A loop tyrosine is the landmark of this site on the target, a DUF952 domain-containing protein from Bacillota. Nearby are a strand with backbone available for pairing, several leucines and many acidic side chains. The binder is a 120-residue nanobody. All structures and binding effects here come from a model, so experiments could tell a different story.

Target sequence: MILHCIKKIDWEDRKNKTSWGEEELAKDGFIHCSTIELFWRVTKFFEEVEDELVILCIDEDQLDSEVVYEDTENTGKLFPHVYGLINNDAVVDVLPYLRDEEGQYIKNKEFIEFEDE

Starting nanobody: EVQLVESGGGLVQPGGSLRLSCAASGFTFSDNLMHWVRQAPGKGLEWIGRINTAGSILYAPSLKSLVTISRDNSKNTLYLQMNSLRAEDTATYYCVRIYMINKILQDKHWGQGTTVTVSS

Predicted structure:
């Protein structure tokens, strides 16, 4: 299971397509994802995003594109990157990105059994 | 040392065809995931497609009818055939090598690129 977080409005635009990710590929050469255990590390990038966000839960074994685990940001951790488009039949769940009144991330109940790394 | 050298670019008229080559050396070519990527002037990267180690090919949906990716492991060469070229195909074309063990990146290399200009 790998995770991808985007604005809900962007997901509404993409959810009925066969595949997507052209914009992410144009920017980065791959699509940034995370494991459940590493996701807390990327929540800082969403702290100032006021838009409603969703977490796409992706079965990497159903992706047509290769998943490459690498450390492009010198974090000491390997993050999954998707080298190609994401086919929507690999998206197995869509969860809300939860946050409190102060905008701080709240871990989803579906993820509680996974220890943060 | 790893080298990727693209060739076959140049000036071509609209409606024409072109075959690009990427000559690889310094690694076991058949064990590597290979991509074609292009960048038009002033634009971001555009992924064209890839051929994996099993020979399976995946294309960007918008380009699937216009391009063909192939590889010749005996010549250590990756190819991109482009047909019905249009002005929007003007770009620098790169081959990209990705070597993985158990999904973990070992090496990634880009070629220098070859420039295609589609103009009357």
């Amino acid at each position: 299971m790998i995770l991808h977080c985007i604005k809900k409005i962007d997901w509404e635009d993409r959810k009925n397509k066969t595949s997507w990710g052209e914009e992410e590929l144009a920017k980065d050469g791959f699509i940034h994802c995370s494991t459940i255990e590493l996701f807390w590390r990327v929540t800082k990038f969403f702290e100032e995003v006021e838009d409603e966000l969703v977490i796409l839960c992706i079965d990497e074994d159903q992706l047509d594109s290769e998943v490459v685990y690498e450390d492009t940001e010198n974090t000491g951790k390997l993050f999954p990157h998707v080298y190609g488009l994401i086919n929507n039949d690999a998206v197995v769940d869509v969860l809300p990105y939860l946050r409190d009144e102060e905008g701080q991330y709240i871990k989803n109940k579906e993820f509680i059994e996974f220890e943060d790394e | 040392e790893v080298q990727l050298v693209e060739s076959g670019g140049g000036l071509v008229q609209p409606g024409g065809s072109l075959r690009l080559s990427c000559a690889a050396s310094g690694f076991t070519f058949s064990d590597n995931l290979m991509h074609w990527v292009r960048q038009a002037p002033g634009k971001g990267l555009e992924w064209i497609g890839r051929i994996n180690t099993a020979g399976s090919i995946l294309y960007a949906p918008s380009l699937k009818s216009l391009v063909t990716i192939s590889r010749d492991n005996s010549k250590n060469t990756l190819y991109l055939q482009m047909n019905s070229l249009r002005a929007e195909d003007t770009a620098t074309y790169y081959c990209v090598r990705i070597y993985m063990i158990n999904k973990i990146l070992q090496d990634k290399h880009w070629g220098q690129g070859t420039t295609v200009t589609v103009s009357s």

Numbering runs sequentially along each chain, with no antibody scheme. The tyrosine is target Y83, initially met by binder H35, I98 and K108. In CDR3, K103 and L105 pair their backbones with target Y69, while CDR2's R50 reaches target E66 and framework W47 rests on target L25, G84 and L85. Each mutant is compared with the parent, meaning the best design so far.

## L105K

Predicted affinity drops sharply after L105K, with the parent as reference. This CDR3 leucine lies against target V68 and E70 while its backbone hydrogen-bonds to target Y69. Lysine might seem a good partner for the glutamate, but the mutant has no reliably modelled pose. The likely problem is that the position needs compact, nonpolar packing, and partly burying a charge is costly.

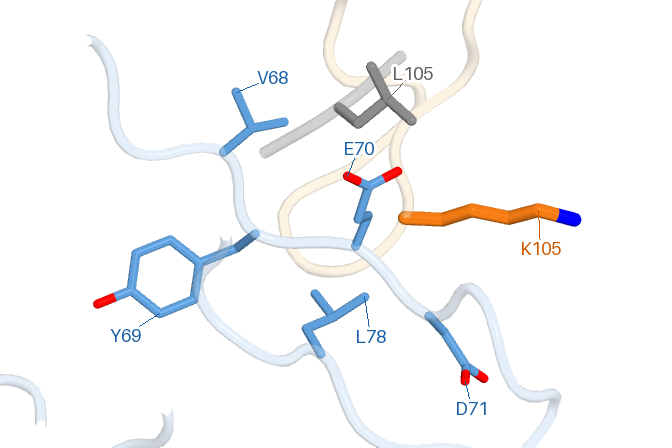
L105K is overlaid on the parent's pose near target V68, Y69 and E70, with the old side chain gray, the new one orange and target residues blue. Each close-up shows one of several predicted models, with close polar atoms joined by dashes; the text counts only contacts that most of the models share.

## I104D

Honestly, the I104D mutant looks like a big step backward in the prediction. The parent's I104, in CDR3, makes a hydrophobic contact with target L78, and with aspartate there the binder cannot be placed with confidence. Aspartate probably covers the leucine poorly, and it brings negative charge toward an already acidic site.

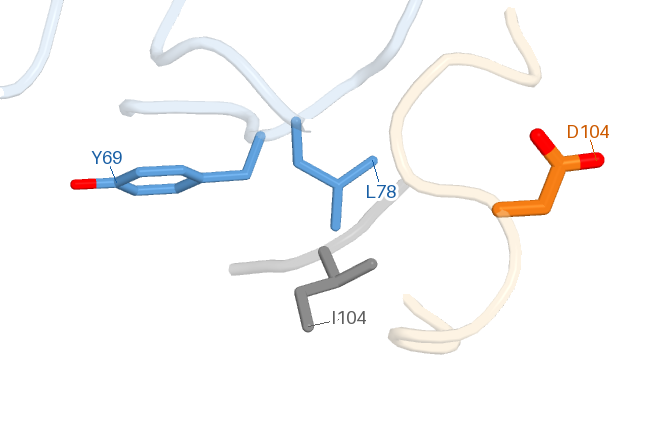
I104D is shown on the parent's pose beside target Y69 and L78.

## L33Y/I104L/L105F

For L33Y/I104L/L105F, computed binding shows a large loss relative to the parent. Before mutation, CDR1's L33 touches target E66, I104 meets target L78, and L105 lies along the target strand. All three replacements can still offer hydrophobic surface, yet no convincing complex emerges. Shape may be the issue, though this mutant alone cannot say at which position.

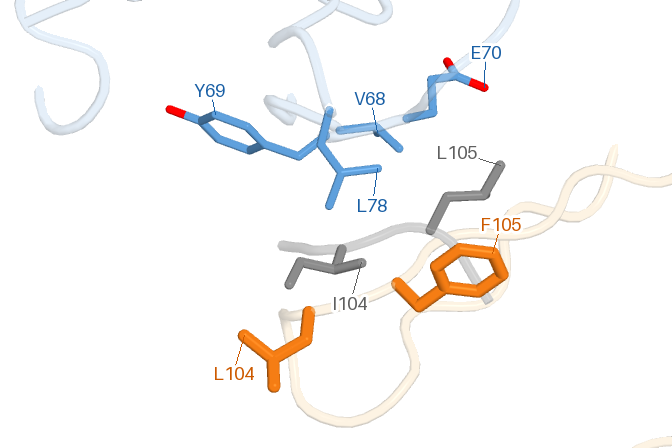
L105F and I104L are superimposed on the parent's pose with target V68, Y69, E70 and L78.

## R50A

The affinity call for R50A is a predicted decline from the parent. The CDR2 arginine packs and forms a salt bridge with target E66, and hydrogen-bonds to the backbone of target D64. Alanine keeps no steady contact. Binder L58 also loses target D64, while binder P61 picks up target E22. It seems that this new contact does not pay for removing the arginine's interactions.

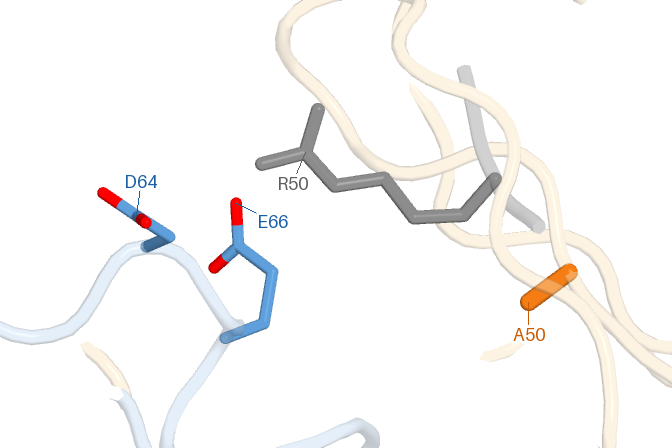
R50A is shown with target D64 and E66.

## L33Y

With L33Y alone, modelled affinity falls far below the parent's. Leucine fits against target E66, whereas the tyrosine mutant has no dependable pose, perhaps because a long, rigid ring cannot use the same space. This mutation could have been enough to sink the earlier triple, although that does not clear the other two.

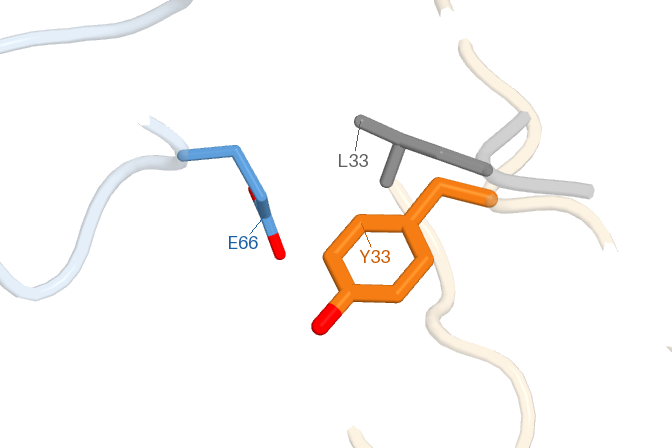
L33Y is laid onto the parent's pose next to target E66.

## K103W

The K103W mutant looks like a major setback for predicted binding. In the parent, this CDR3 lysine forms salt bridges with target E60 and D61, lies against target Y69 and pairs with its backbone. The mutant's placement is uncertain. Tryptophan could in principle keep the backbone bond, so the lost charge and added bulk are the likelier causes.

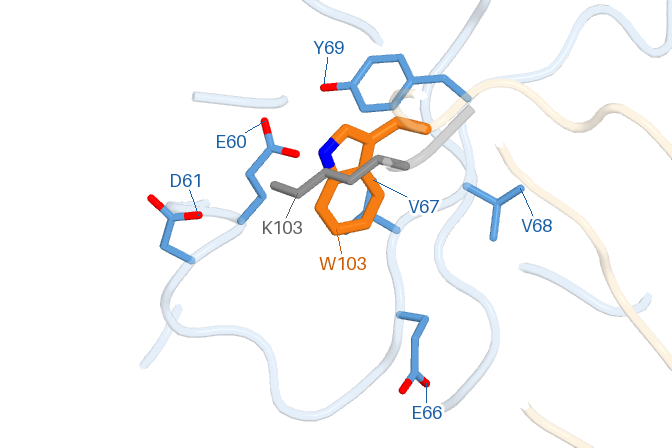
K103W appears on the parent's pose among target E60, D61, V67 and Y69.

## R50H/I98L/I104L

When binding is modelled for R50H/I98L/I104L, the result is a heavy loss against the parent. Separate patches change together: R50 at target D64 and E66, CDR3's I98 at target Y83, and I104 at target L78. There is no trustworthy structure from which to read new contacts, and the blame cannot be assigned to any one mutation.

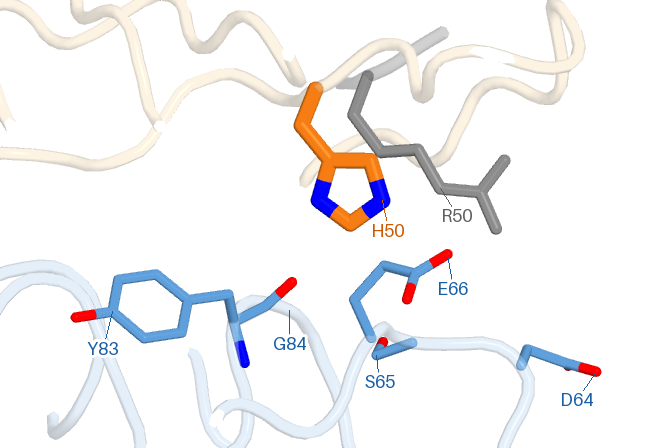
The R50H mutation is shown near target D64, E66, Y83 and G84.

## L33I/N52S

For L33I/N52S, the predicted verdict is a steep decline from the parent. Binder L33 packs against target E66, which CDR2's N52 only grazes. Both mutations are modest, yet the model no longer settles on a binding mode. Moving the branch point at 33 or shortening 52 might disturb the loops around that glutamate, but the contacts do not explain so large an effect.

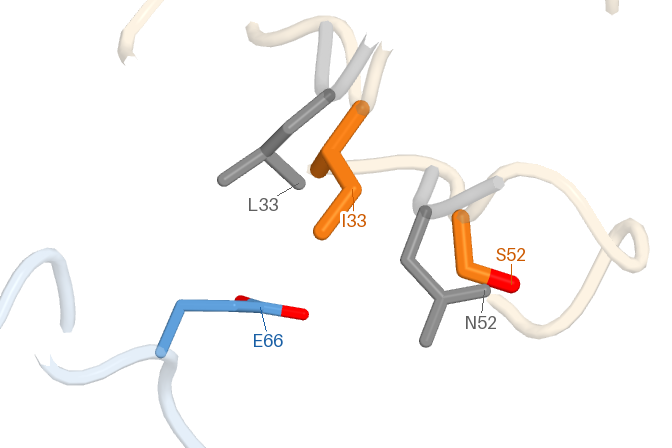
L33I/N52S is overlaid on the parent's pose around target E66.

## L105W

Expected affinity decreases greatly from the parent's following L105W. Leucine's fit over target V68 and E70 gives way to a poorly defined complex. Together with L105K, this suggests that both size and chemistry matter here. An indole may push the loop too far out to keep its backbone paired with target Y69.

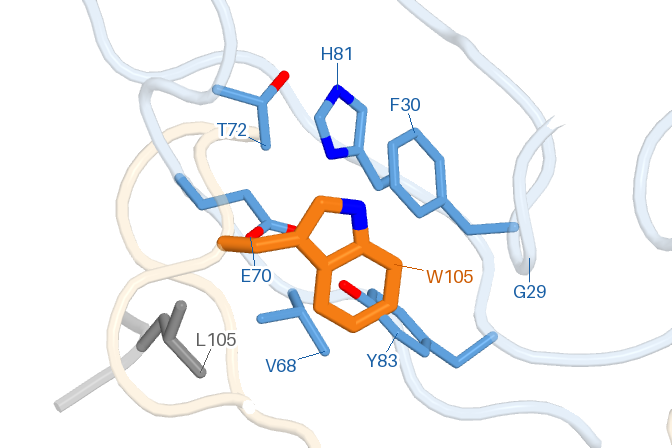
L105W is placed on the parent's pose amid target F30, V68, E70, T72 and Y83.

## L33H/K103W/I104Y

Frankly, L33H/K103W/I104Y looks like a long step backward in the model. It replaces the side chains that meet target E66, the target E60 and D61 pair, and target L78, and it yields no credible pose. K103W was already damaging alone. The other two mutations fail to rescue it, and their own effects remain unresolved.

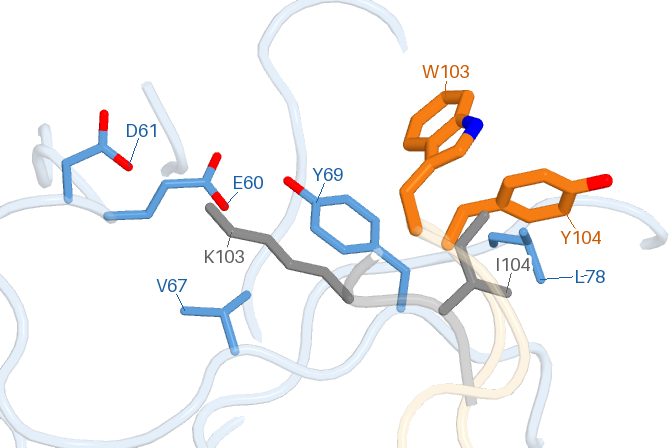
K103W and I104Y are drawn on the parent's pose with target E60, D61, Y69 and L78.

## F29V/M100F/Q106R

Computed binding for F29V/M100F/Q106R shows a gain over the parent. In CDR3, F100 packs against target E66 and V68 just as methionine did, and a flat, less flexible ring may cover that surface better. Binder positions 29 in CDR1 and 106 in CDR3 have no steady target contact before or after, though arginine could help through longer-range attraction to the acidic site. The credit cannot be separated, and all three mutations go forward as the new parent.

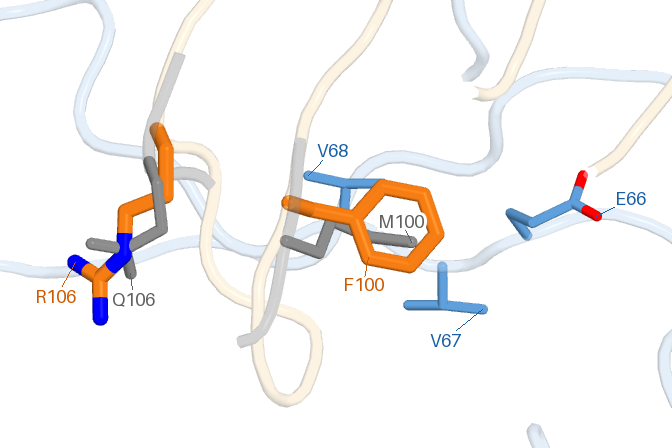
M100F and Q106R are shown with target E66, V67 and V68.

## H35I/A54G

The affinity call for H35I/A54G is a predicted improvement over the parent. CDR1 position 35 stays against target Y83, now with a nonpolar side chain that may suit the ring better. CDR2 position 54 makes no lasting contact either way, but glycine could let its loop relax. Binder R50 also regains the packing against target E66 seen in the starting design. Either mutation could be responsible, and both are kept.

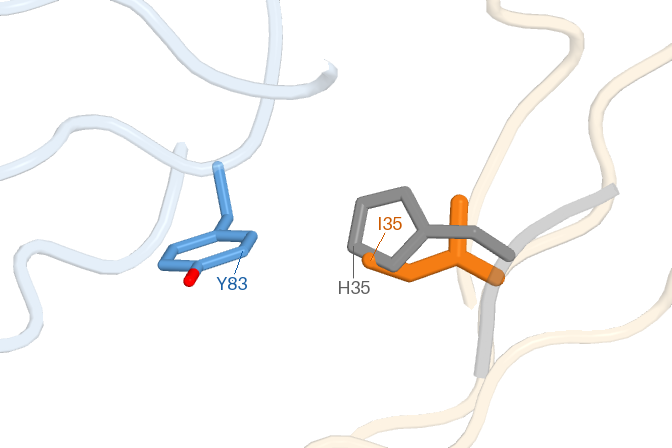
H35I is shown beside target Y83.

## R50N/I98V/L105N

Predicted affinity plunges relative to the parent after R50N/I98V/L105N. The mutations remove the charge that pairs with target E66, trim the side chain touching target V68 and Y83, and put a polar amide where leucine covers the target strand. No clear bound arrangement remains. Given the other results at 105, L105N is a reasonable suspect, but it is not tested alone.

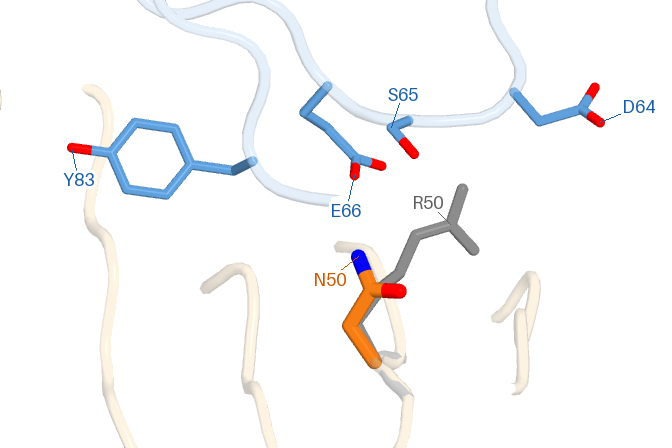
R50N is superimposed on the parent's pose near target D64, E66 and Y83.

## I104F

The I104F mutant looks much worse than the parent in predicted binding. By now I104 rests against both Y69 and L78 of the target, and phenylalanine leaves the docking unresolved. Since it is also hydrophobic, the probable trouble is fitting a broad ring between the two binder residues that pair with the target strand.

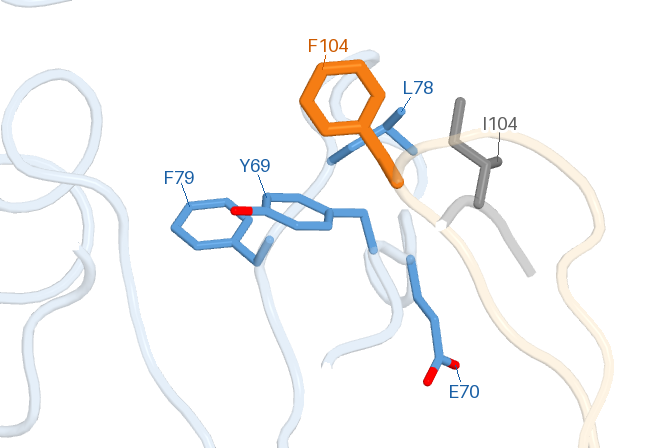
I104F is laid onto the parent's pose beside target Y69, E70, L78 and F79.

## R50H

For R50H alone, modelled binding comes out ahead of the parent. Histidine gives up arginine's salt bridge to target E66 and hydrogen bond to target D64, and only brushes target Y83 and G84. The pose shifts: binder L33 moves from target E66 to Y83, framework W47 gains target A26 and G29, and framework L45 loses its packing and backbone bond with target A26.

The benefit plausibly comes from this reseating, which alanine did not produce in the starting design. The earlier triple containing R50H had two other mutations and a different parent, so it was a poor guide to histidine's effect here. R50H is carried forward.

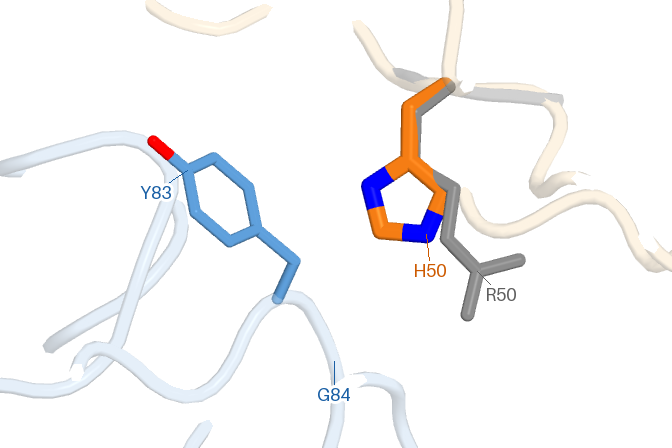
R50H is shown near target Y83 and G84, with the old binder laid onto the new pose.

## I104T

For I104T, the computed verdict is a severe decline from the parent. Isoleucine still contacts target Y69 and L78 in the shifted pose, while the threonine mutant cannot be positioned reliably. Threonine keeps the beta branch but is smaller and more polar, which suggests that branching without enough hydrophobic surface is insufficient.

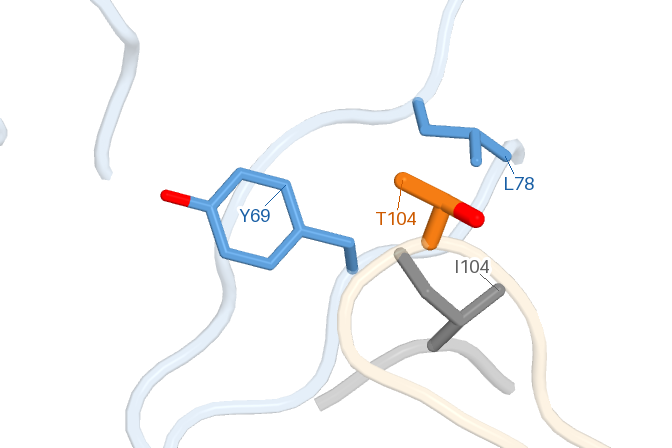
I104T is overlaid on the parent's pose with target Y69 and L78.

## What the predictions favor

The best design overall is F29V/H35I/R50H/A54G/M100F/Q106R. It is predicted to bind far better than the starting nanobody, with a confidently modelled interface.

Final sequence: EVQLVESGGGLVQPGGSLRLSCAASGFTVSDNLMIWVRQAPGKGLEWIGHINTGGSILYAPSLKSLVTISRDNSKNTLYLQMNSLRAEDTATYYCVRIYFINKILRDKHWGQGTTVTVSS

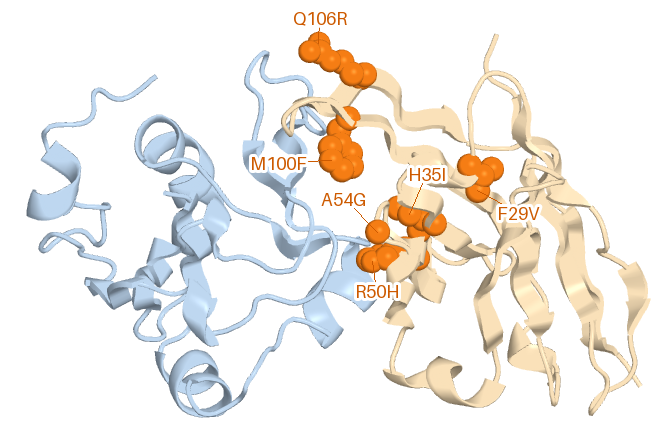
The whole final complex is shown with the target pale blue, the binder pale orange and side chains that differ from the start as orange spheres.

Above all, the predictions favor a CDR3 that pairs its backbone with target Y69 and carries well-fitted side chains. That means lysine at 103 for target E60 and D61, isoleucine at 104 for target Y69 and L78, and leucine at 105 for target V68 and E70.

Around target Y83, they favor an aliphatic cluster of binder L33, I35 and I98, with K108 hydrogen-bonding to the tyrosine and forming a salt bridge with target E70. Binder F100 covers target E66 and V68, although it and I35 are supported only as parts of combined mutations. Binder W47 extends the interface over target L25, A26 and G29, and binder L58 over target G84 and L85. Target E66 need not have a salt bridge: with histidine at binder position 50, it is met by packing from N52 and hydrogen bonds from T53 in CDR2.

The changes to avoid, by these predictions, are tryptophan in place of the charge at 103, polar, charged or aromatic replacements at 104 and 105, tyrosine at 33, and alanine at 50. Some of these were tried only in the starting design, so recheck them whenever the pose moves.